Researcher: A tryptophan stands out on this face of the target, a dihydroneopterin aldolase from Alteromonadaceae. We start with a 65-residue minibinder.

Target: MDKIHIEGLQLFAVIGVYDWERLSPQKLIVDVVLHISLEQAAMTDSLEDTVDYAQVAGDLETLTNTCQPKLLEHLAGKMCQLILENYPVQTVEIKLSKPDILAKANNVAVQMVRSKLATEK

Starting binder: GPEPFTEAELEAIFRRIAEALERGDPLSEIIEMLRENLALAERLGNEAEFISHFRSFLEFVEQRQ

The two are predicted to dock like this:
């Protein structure tokens, strides 16, 4: 299946269980992979036949501005759900990264893959 | 010598800055406050997680200029 990638999207979110974490936004790097056939859009040259990746990015930014999750896993799950509910994609992959959070590591990330299987809207 | 910021001190600093943002204080003053506290946290040897939070907050405010 064809894919649309959004790589290195910078967002800010309040994340964490501790009081001090919840007073300041943290920078997140988001990588998105949208699984969708691009065959129709390749033939028609019509935006209506594909996914508007700028709109996807804006929706993710709005989500991070309106929720304050404790865990990256919860935020990644909400991002996957938002995309599957509002866009005609079969599968979404979300990788949320916090670079520079551990002194001896270049990155800490969670990656989640979700598909439309039992429930479709 | 002086000790790294405790979690309680970090909370107090971030709360002061969040309140200044809510009041609509000049962003240049908030940025200066963040830069001064970041530099101090670095000199005091605060852990990478705390330094990362200072930098994220500073970058967030800088993007709103």
């Amino acid at each position: 299946m064809d894919k649309i990638h959004i790589e290195g999207l910078q967002l800010f979110a309040v994340i964490g269980v501790y009081d001090w974490e919840r007073l300041s936004p943290q920078k997140l790097i988001v990588d998105v992979v949208l699984h969708i056939s691009l065959e129709q859009a390749a033939m028609t040259d019509s935006l209506e036949d594909t996914v508007d990746y700028a709109q996807v990015a804006g929706d993710l930014e709005t989500l991070t501005n309106t929720c304050q999750p404790k865990l990256l896993e919860h935020l990644a799950g909400k991002m996957c759900q938002l995309i599957l509910e509002n866009y005609p994609v079969q599968t979404v992959e979300i990788k949320l990264s916090k670079p520079d959070i551990l002194a001896k590591a270049n990155n800490v990330a969670v990656q989640m893959v979700r598909s439309k299987l039992a429930t479709e809207k | 010598g002086p000790e790294p910021f405790t979690e309680a001190e970090l909370e107090a600093i971030f709360r002061r800055i969040a309140e200044a943002l809510e009041r609509g204080d000049p962003l240049s003053e908030i940025i200066e406050m963040l830069r001064e506290n970041l530099a101090l946290a670095e000199r005091l040897g605060n852990e990478a997680e705390f330094i990362s939070h200072f930098r994220s907050f500073l970058e967030f405010v800088e993007q709103r200029q």

Modeller: That is the target's Trp20, in a short helix, and the binder approaches it with helices 1 and 3. Every structure and binding outcome here is a prediction, with nothing measured.

Researcher: What do L10G and A18S do in the binder's helix 1?

Modeller: They are expected to hurt. Position 10 has no lasting contact either way, and position 18 still only grazes the target's Leu23. The binder's His53 stops resting against the target's Gln26. Glycine may loosen the helix, but the substitutions aren't tested separately.

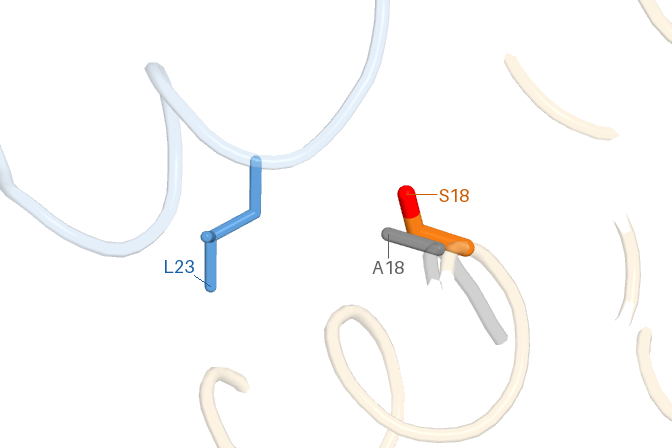
A18S beside the target's Leu23, with the old side chain gray, the new one orange and target residues blue. Throughout, dashed lines are the polar contacts of just the one model drawn; the text counts only contacts that most of the models share.

Researcher: And E7Y with L10Y, in the same helix?

Modeller: The calculation disfavors them. Glu7 originally lies against the target's Trp20, but with both tyrosines the binder can't be placed reliably. Crowding is a possible cause.

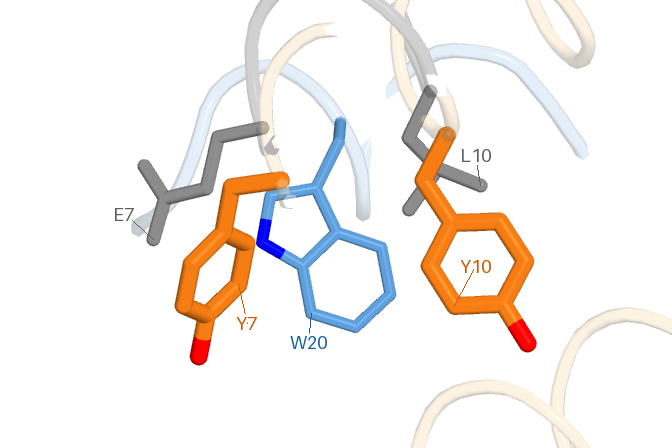
E7Y and L10Y with the target's Trp20.

Researcher: What about E49A and S56D in helix 3?

Modeller: Predicted binding is essentially unchanged, so the start remains the reference. Ala49 gives up most of glutamate's contact with the target's Trp20 and Ile101, but sheds a like-charge encounter with Glu21. Asp56 keeps serine's hydrogen bond to the target's Lys27 backbone and adds a salt bridge to Lys98. Gains and losses may cancel.

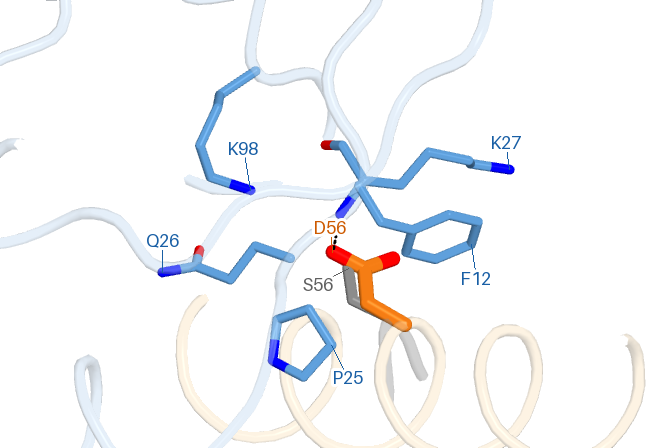
S56D with the target's Gln26, Lys27 and Lys98.

Researcher: How do A48V and F60L fare in that helix?

Modeller: That variant is less likely to bind, by the model. Val48 extends alanine's contact from the target's Ala103 to Ile101 and Leu102. Leu60 still meets the target's Phe12 and Pro25, though the binder's Gln63 leaves Phe12. Losing an aromatic ring there may outweigh the added contacts.

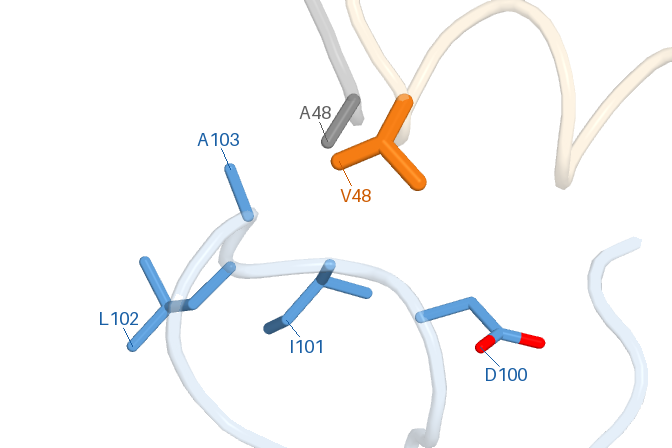
A48V beside the target's loop from Asp100 to Ala103.

Researcher: What of F14M in helix 1 with H53Q in helix 3?

Modeller: These are predicted to boost binding, and the variant becomes the reference. Met14 covers the target's Leu23, as phenylalanine did. His53 hydrogen-bonded to the target's Gln26, whereas Gln53, still against Trp20, bonds to Ser24 and the backbones of Glu21 and Ser24. The binder's Ser52 and Ser56 now bond to Gln26. A flexible amide that both donates and accepts plausibly suits this pocket, though Met14 may contribute.

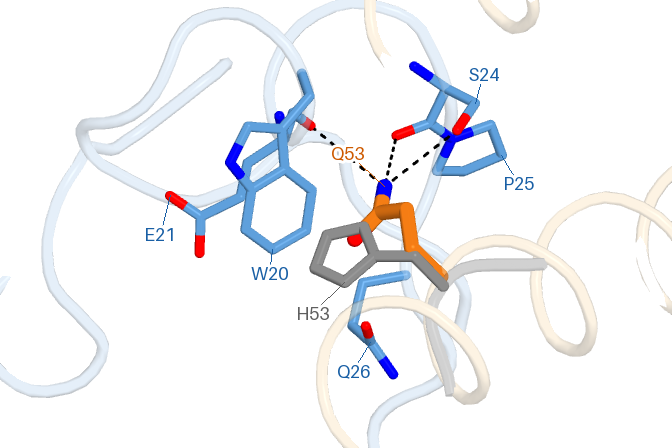
H53Q among the target's Trp20, Glu21, Ser24 and Gln26.

Researcher: Then A48L and S56A, in helix 3?

Modeller: A much weaker binder is expected. Leu48 touches the target's Asp100 instead of Leu102 and Ala103, a poor exchange for a hydrophobic side chain. Ala56 remains against the target's Gln26 and Lys27 but, lacking serine's hydroxyl, bonds to neither. Either could be costly.

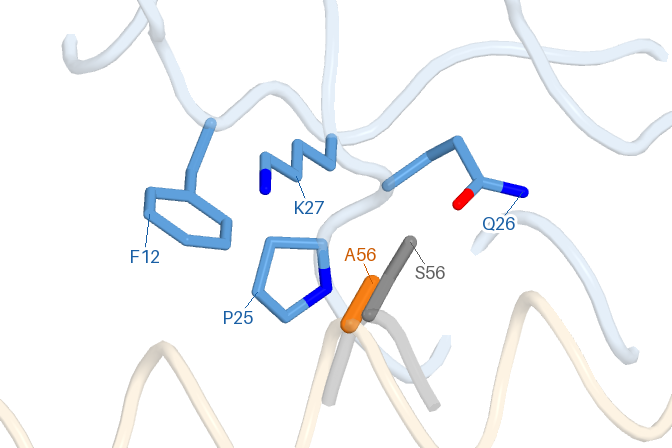
S56A with the target's Gln26 and Lys27.

Researcher: And Q53T with E59W, along that helix?

Modeller: They are predicted to diminish binding sharply, and no dependable complex emerges. Threonine may be too short to make Gln53's bonds, while tryptophan cannot replace Glu59's salt bridge to the target's Lys27.

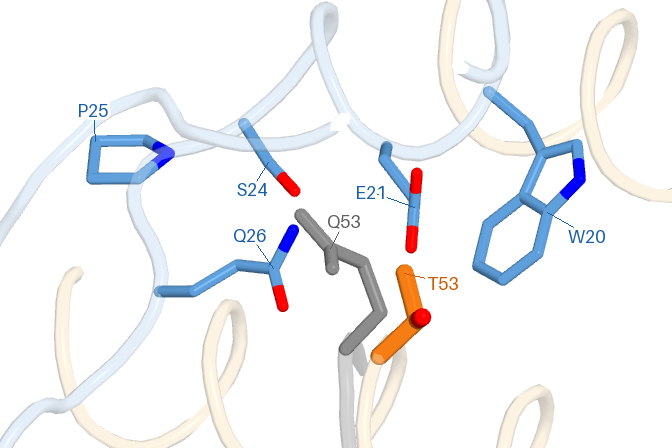
Q53T near the target's Trp20, Glu21 and Ser24.

Researcher: What happens with Q53I and F60G?

Modeller: The calculation strongly disfavors them and leaves the binder's placement uncertain. Isoleucine's side chain cannot hydrogen-bond as Gln53's does, and glycine removes the ring covering the target's Phe12 and Pro25. Both plausibly matter.

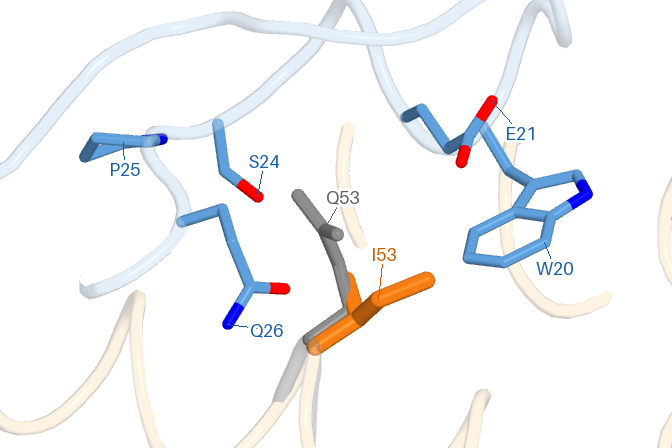
Q53I, laid onto the earlier design's pose, near the target's Trp20, Glu21 and Ser24.

Researcher: How about E59D and F60Y, late in helix 3?

Modeller: The pair is expected to hurt. Asp59 retains the salt bridge to the target's Lys27, and Tyr60 the contacts with Phe12 and Pro25. Farther off, the binder's Ala48 loses the target's Ala103, and Glu49 trades Trp20 for Ile101. A shorter acid might tug the helix out of position, but that is speculation.

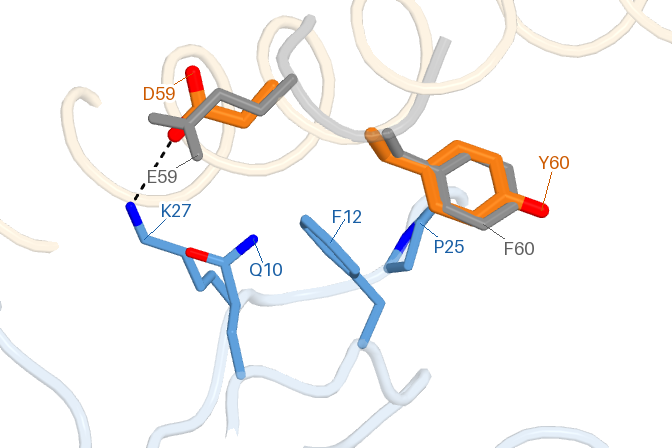
E59D and F60Y with the target's Phe12, Pro25 and Lys27.

Researcher: And E49Y with E59H?

Modeller: By the model, this variant is far less likely to bind, and it finds no convincing fit. Tyrosine might crowd the target's Trp20, where Glu49 rests, and mostly neutral histidine would forfeit the salt bridge to Lys27.

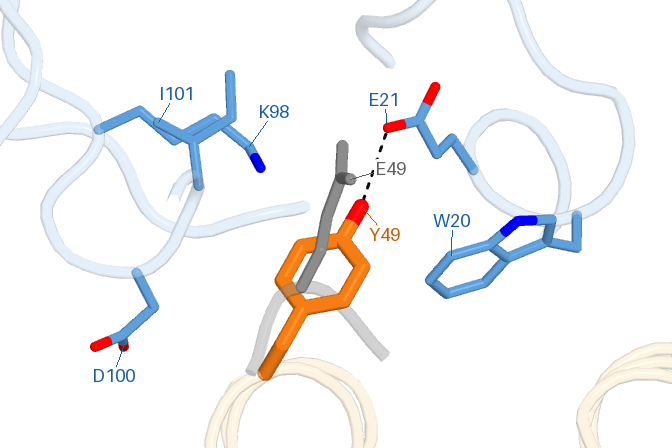
E49Y near the target's Trp20, Glu21 and Ile101.

Researcher: What does Q53R do alongside S56A?

Modeller: Together they are expected to hurt badly, with no trustworthy arrangement to inspect. Arginine may be too long for Gln53's place beside the target's Ser24, and alanine again removes the hydroxyl that serves Gln26 and Lys27.

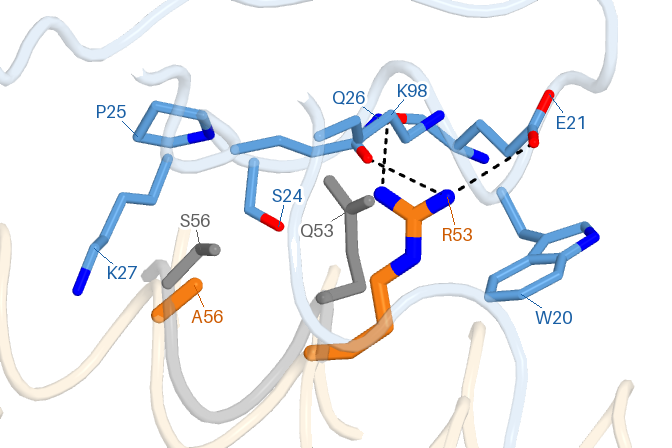
Q53R and S56A with the target's Trp20, Ser24, Gln26 and Lys27.

Researcher: What about E19D in the binder's helix 1, with F60Y?

Modeller: This is expected to be a stronger binder, and it becomes the reference. Position 19 stays clear of the target, and Tyr60 meets the target's Phe12 and Pro25 just as phenylalanine did. The binder's Glu49 no longer sits close to the target's Glu21, perhaps easing repulsion, but the contacts explain little. Since F60Y appears in both trials, the earlier setback may trace to E59D.

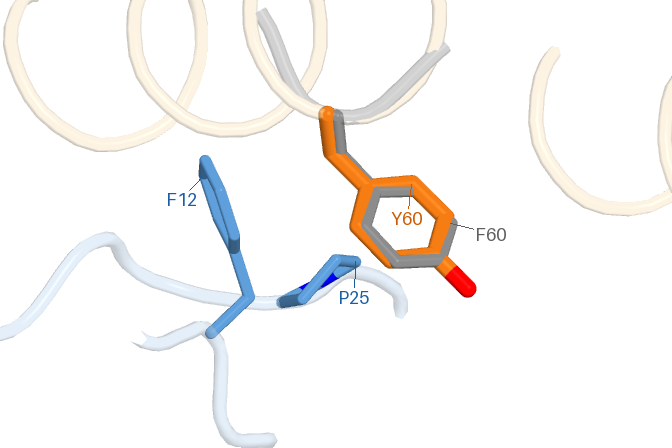
F60Y with the target's Phe12 and Pro25.

Researcher: And M14P with A48G, one in each contacting helix?

Modeller: They are heavily disfavored by the calculation, which cannot settle on a complex. Proline probably disrupts helix 1 where Met14 meets the target's Leu23. Glycine removes the methyl group lying against Leu102 and Ala103.

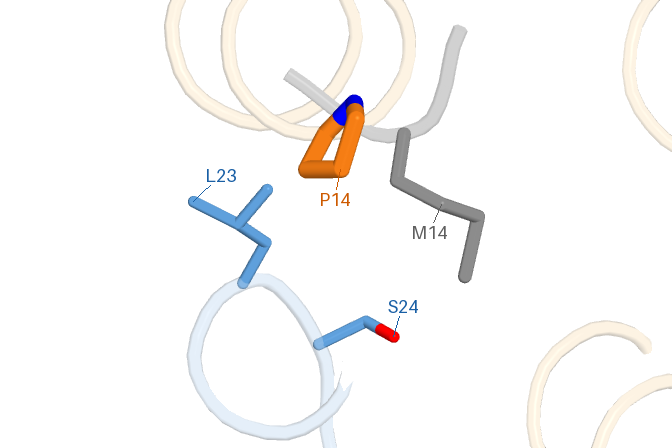
M14P, laid onto the earlier design's pose, beside the target's Leu23 and Ser24.

Researcher: How does E11H in helix 1 fare with S56T?

Modeller: The pair is predicted to diminish binding greatly, and the docking becomes unreliable. That is hard to explain, since histidine removes a like charge near the target's Asp19 and threonine keeps a hydroxyl. Perhaps threonine's branch fits poorly against the target's Gln26 and Lys27.

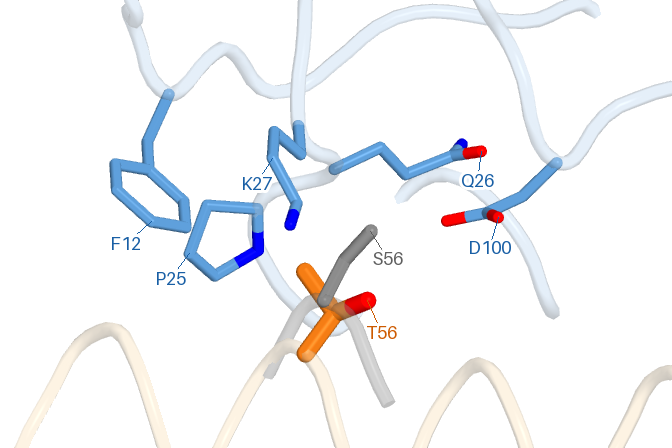
S56T with the target's Gln26 and Lys27.

Researcher: What of E49R and F50H, in helix 3?

Modeller: These are expected to help, giving a new reference. Arg49 keeps glutamate's contact with the target's Trp20 and reaches Ile101. His50 replaces phenylalanine against Trp20, and the binder's Glu11 joins them there, although Gln53 loses its bond to the target's Glu21 backbone. Arginine may suit an aromatic ring flanked by acids, but the credit can't be divided.

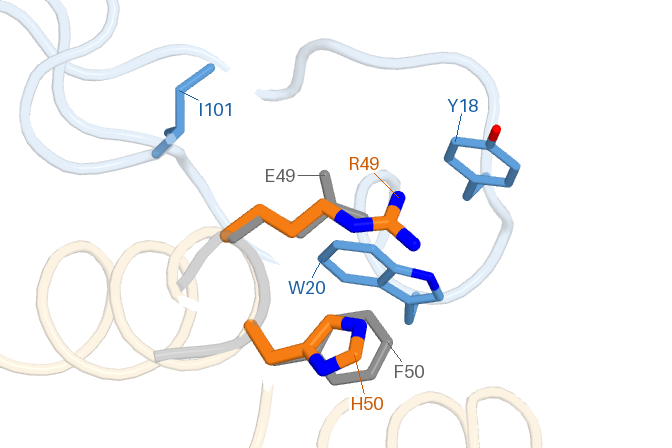
E49R and F50H with the target's Tyr18, Trp20 and Ile101.

Researcher: And Q53H with Y60F, restoring both starting residues?

Modeller: That is expected to be a far weaker binder. Phe60 keeps tyrosine's contacts, and His53 still bonds to the target's Ser24 while adding Gln26. However, the binder's Ser52 loses its bond to Gln26, Arg49 leaves the target's Trp20, and Glu11 leaves Asp19. The rigid ring may unsettle its neighbours, though Y60F could share responsibility.

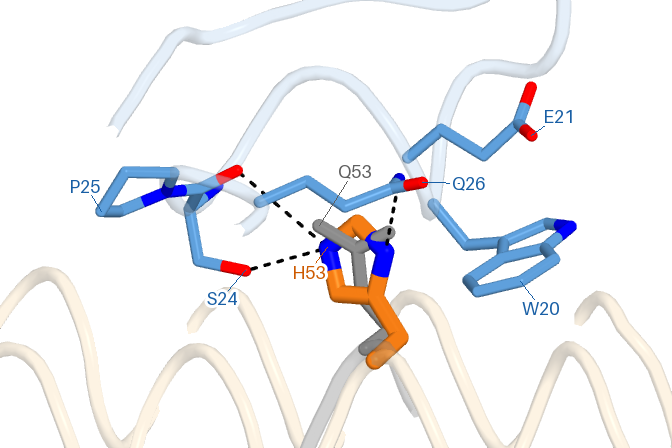
Q53H among the target's Trp20, Glu21, Ser24 and Gln26.

Researcher: Which design comes out best overall?

Modeller: The one carrying F14M, E19D, E49R, F50H, H53Q and F60Y. It is expected to be a much stronger binder than the start, and its interface is predicted with confidence.

Final binder: GPEPFTEAELEAIMRRIADALERGDPLSEIIEMLRENLALAERLGNEARHISQFRSFLEYVEQRQ

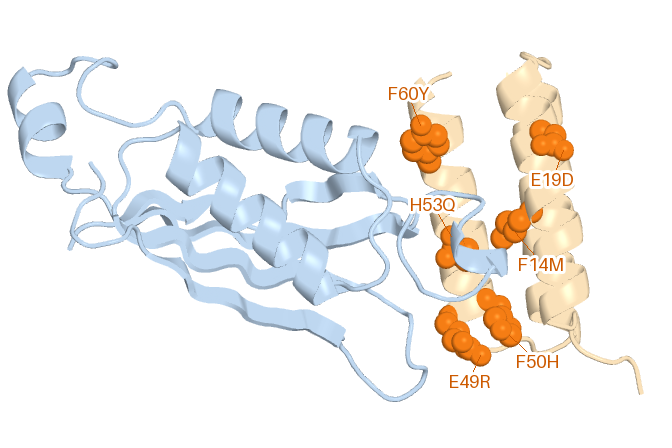
The final complex, with the target pale blue, the binder pale orange and side chains that differ from the start as orange spheres.

Researcher: So what does this target want from a binder?

Modeller: The predictions favor surrounding its Trp20, here with the binder's Glu7, Leu10, Glu11, Arg49, His50 and Gln53. They favor glutamine at 53 to bond with the target's Ser24, and serines at 52 and 56 for Gln26, with Ser56 also reaching the Lys27 backbone. Aspartate at 56 appears tolerable.

Hydrophobic patches take the binder's Met14 on Leu23, a small Ala48 on Leu102 and Ala103, Phe57 on Pro25, and an aromatic residue at 60, here tyrosine, on Phe12 and Pro25. The binder's Glu59 supplies the charge partner for the target's Lys27.

The calculation disfavors variants with glycine or proline in these helices, larger side chains at 48, alanine or threonine at 56, or replacements for Gln53 or Glu59. Because the substitutions come in pairs, each individual preference remains an inference.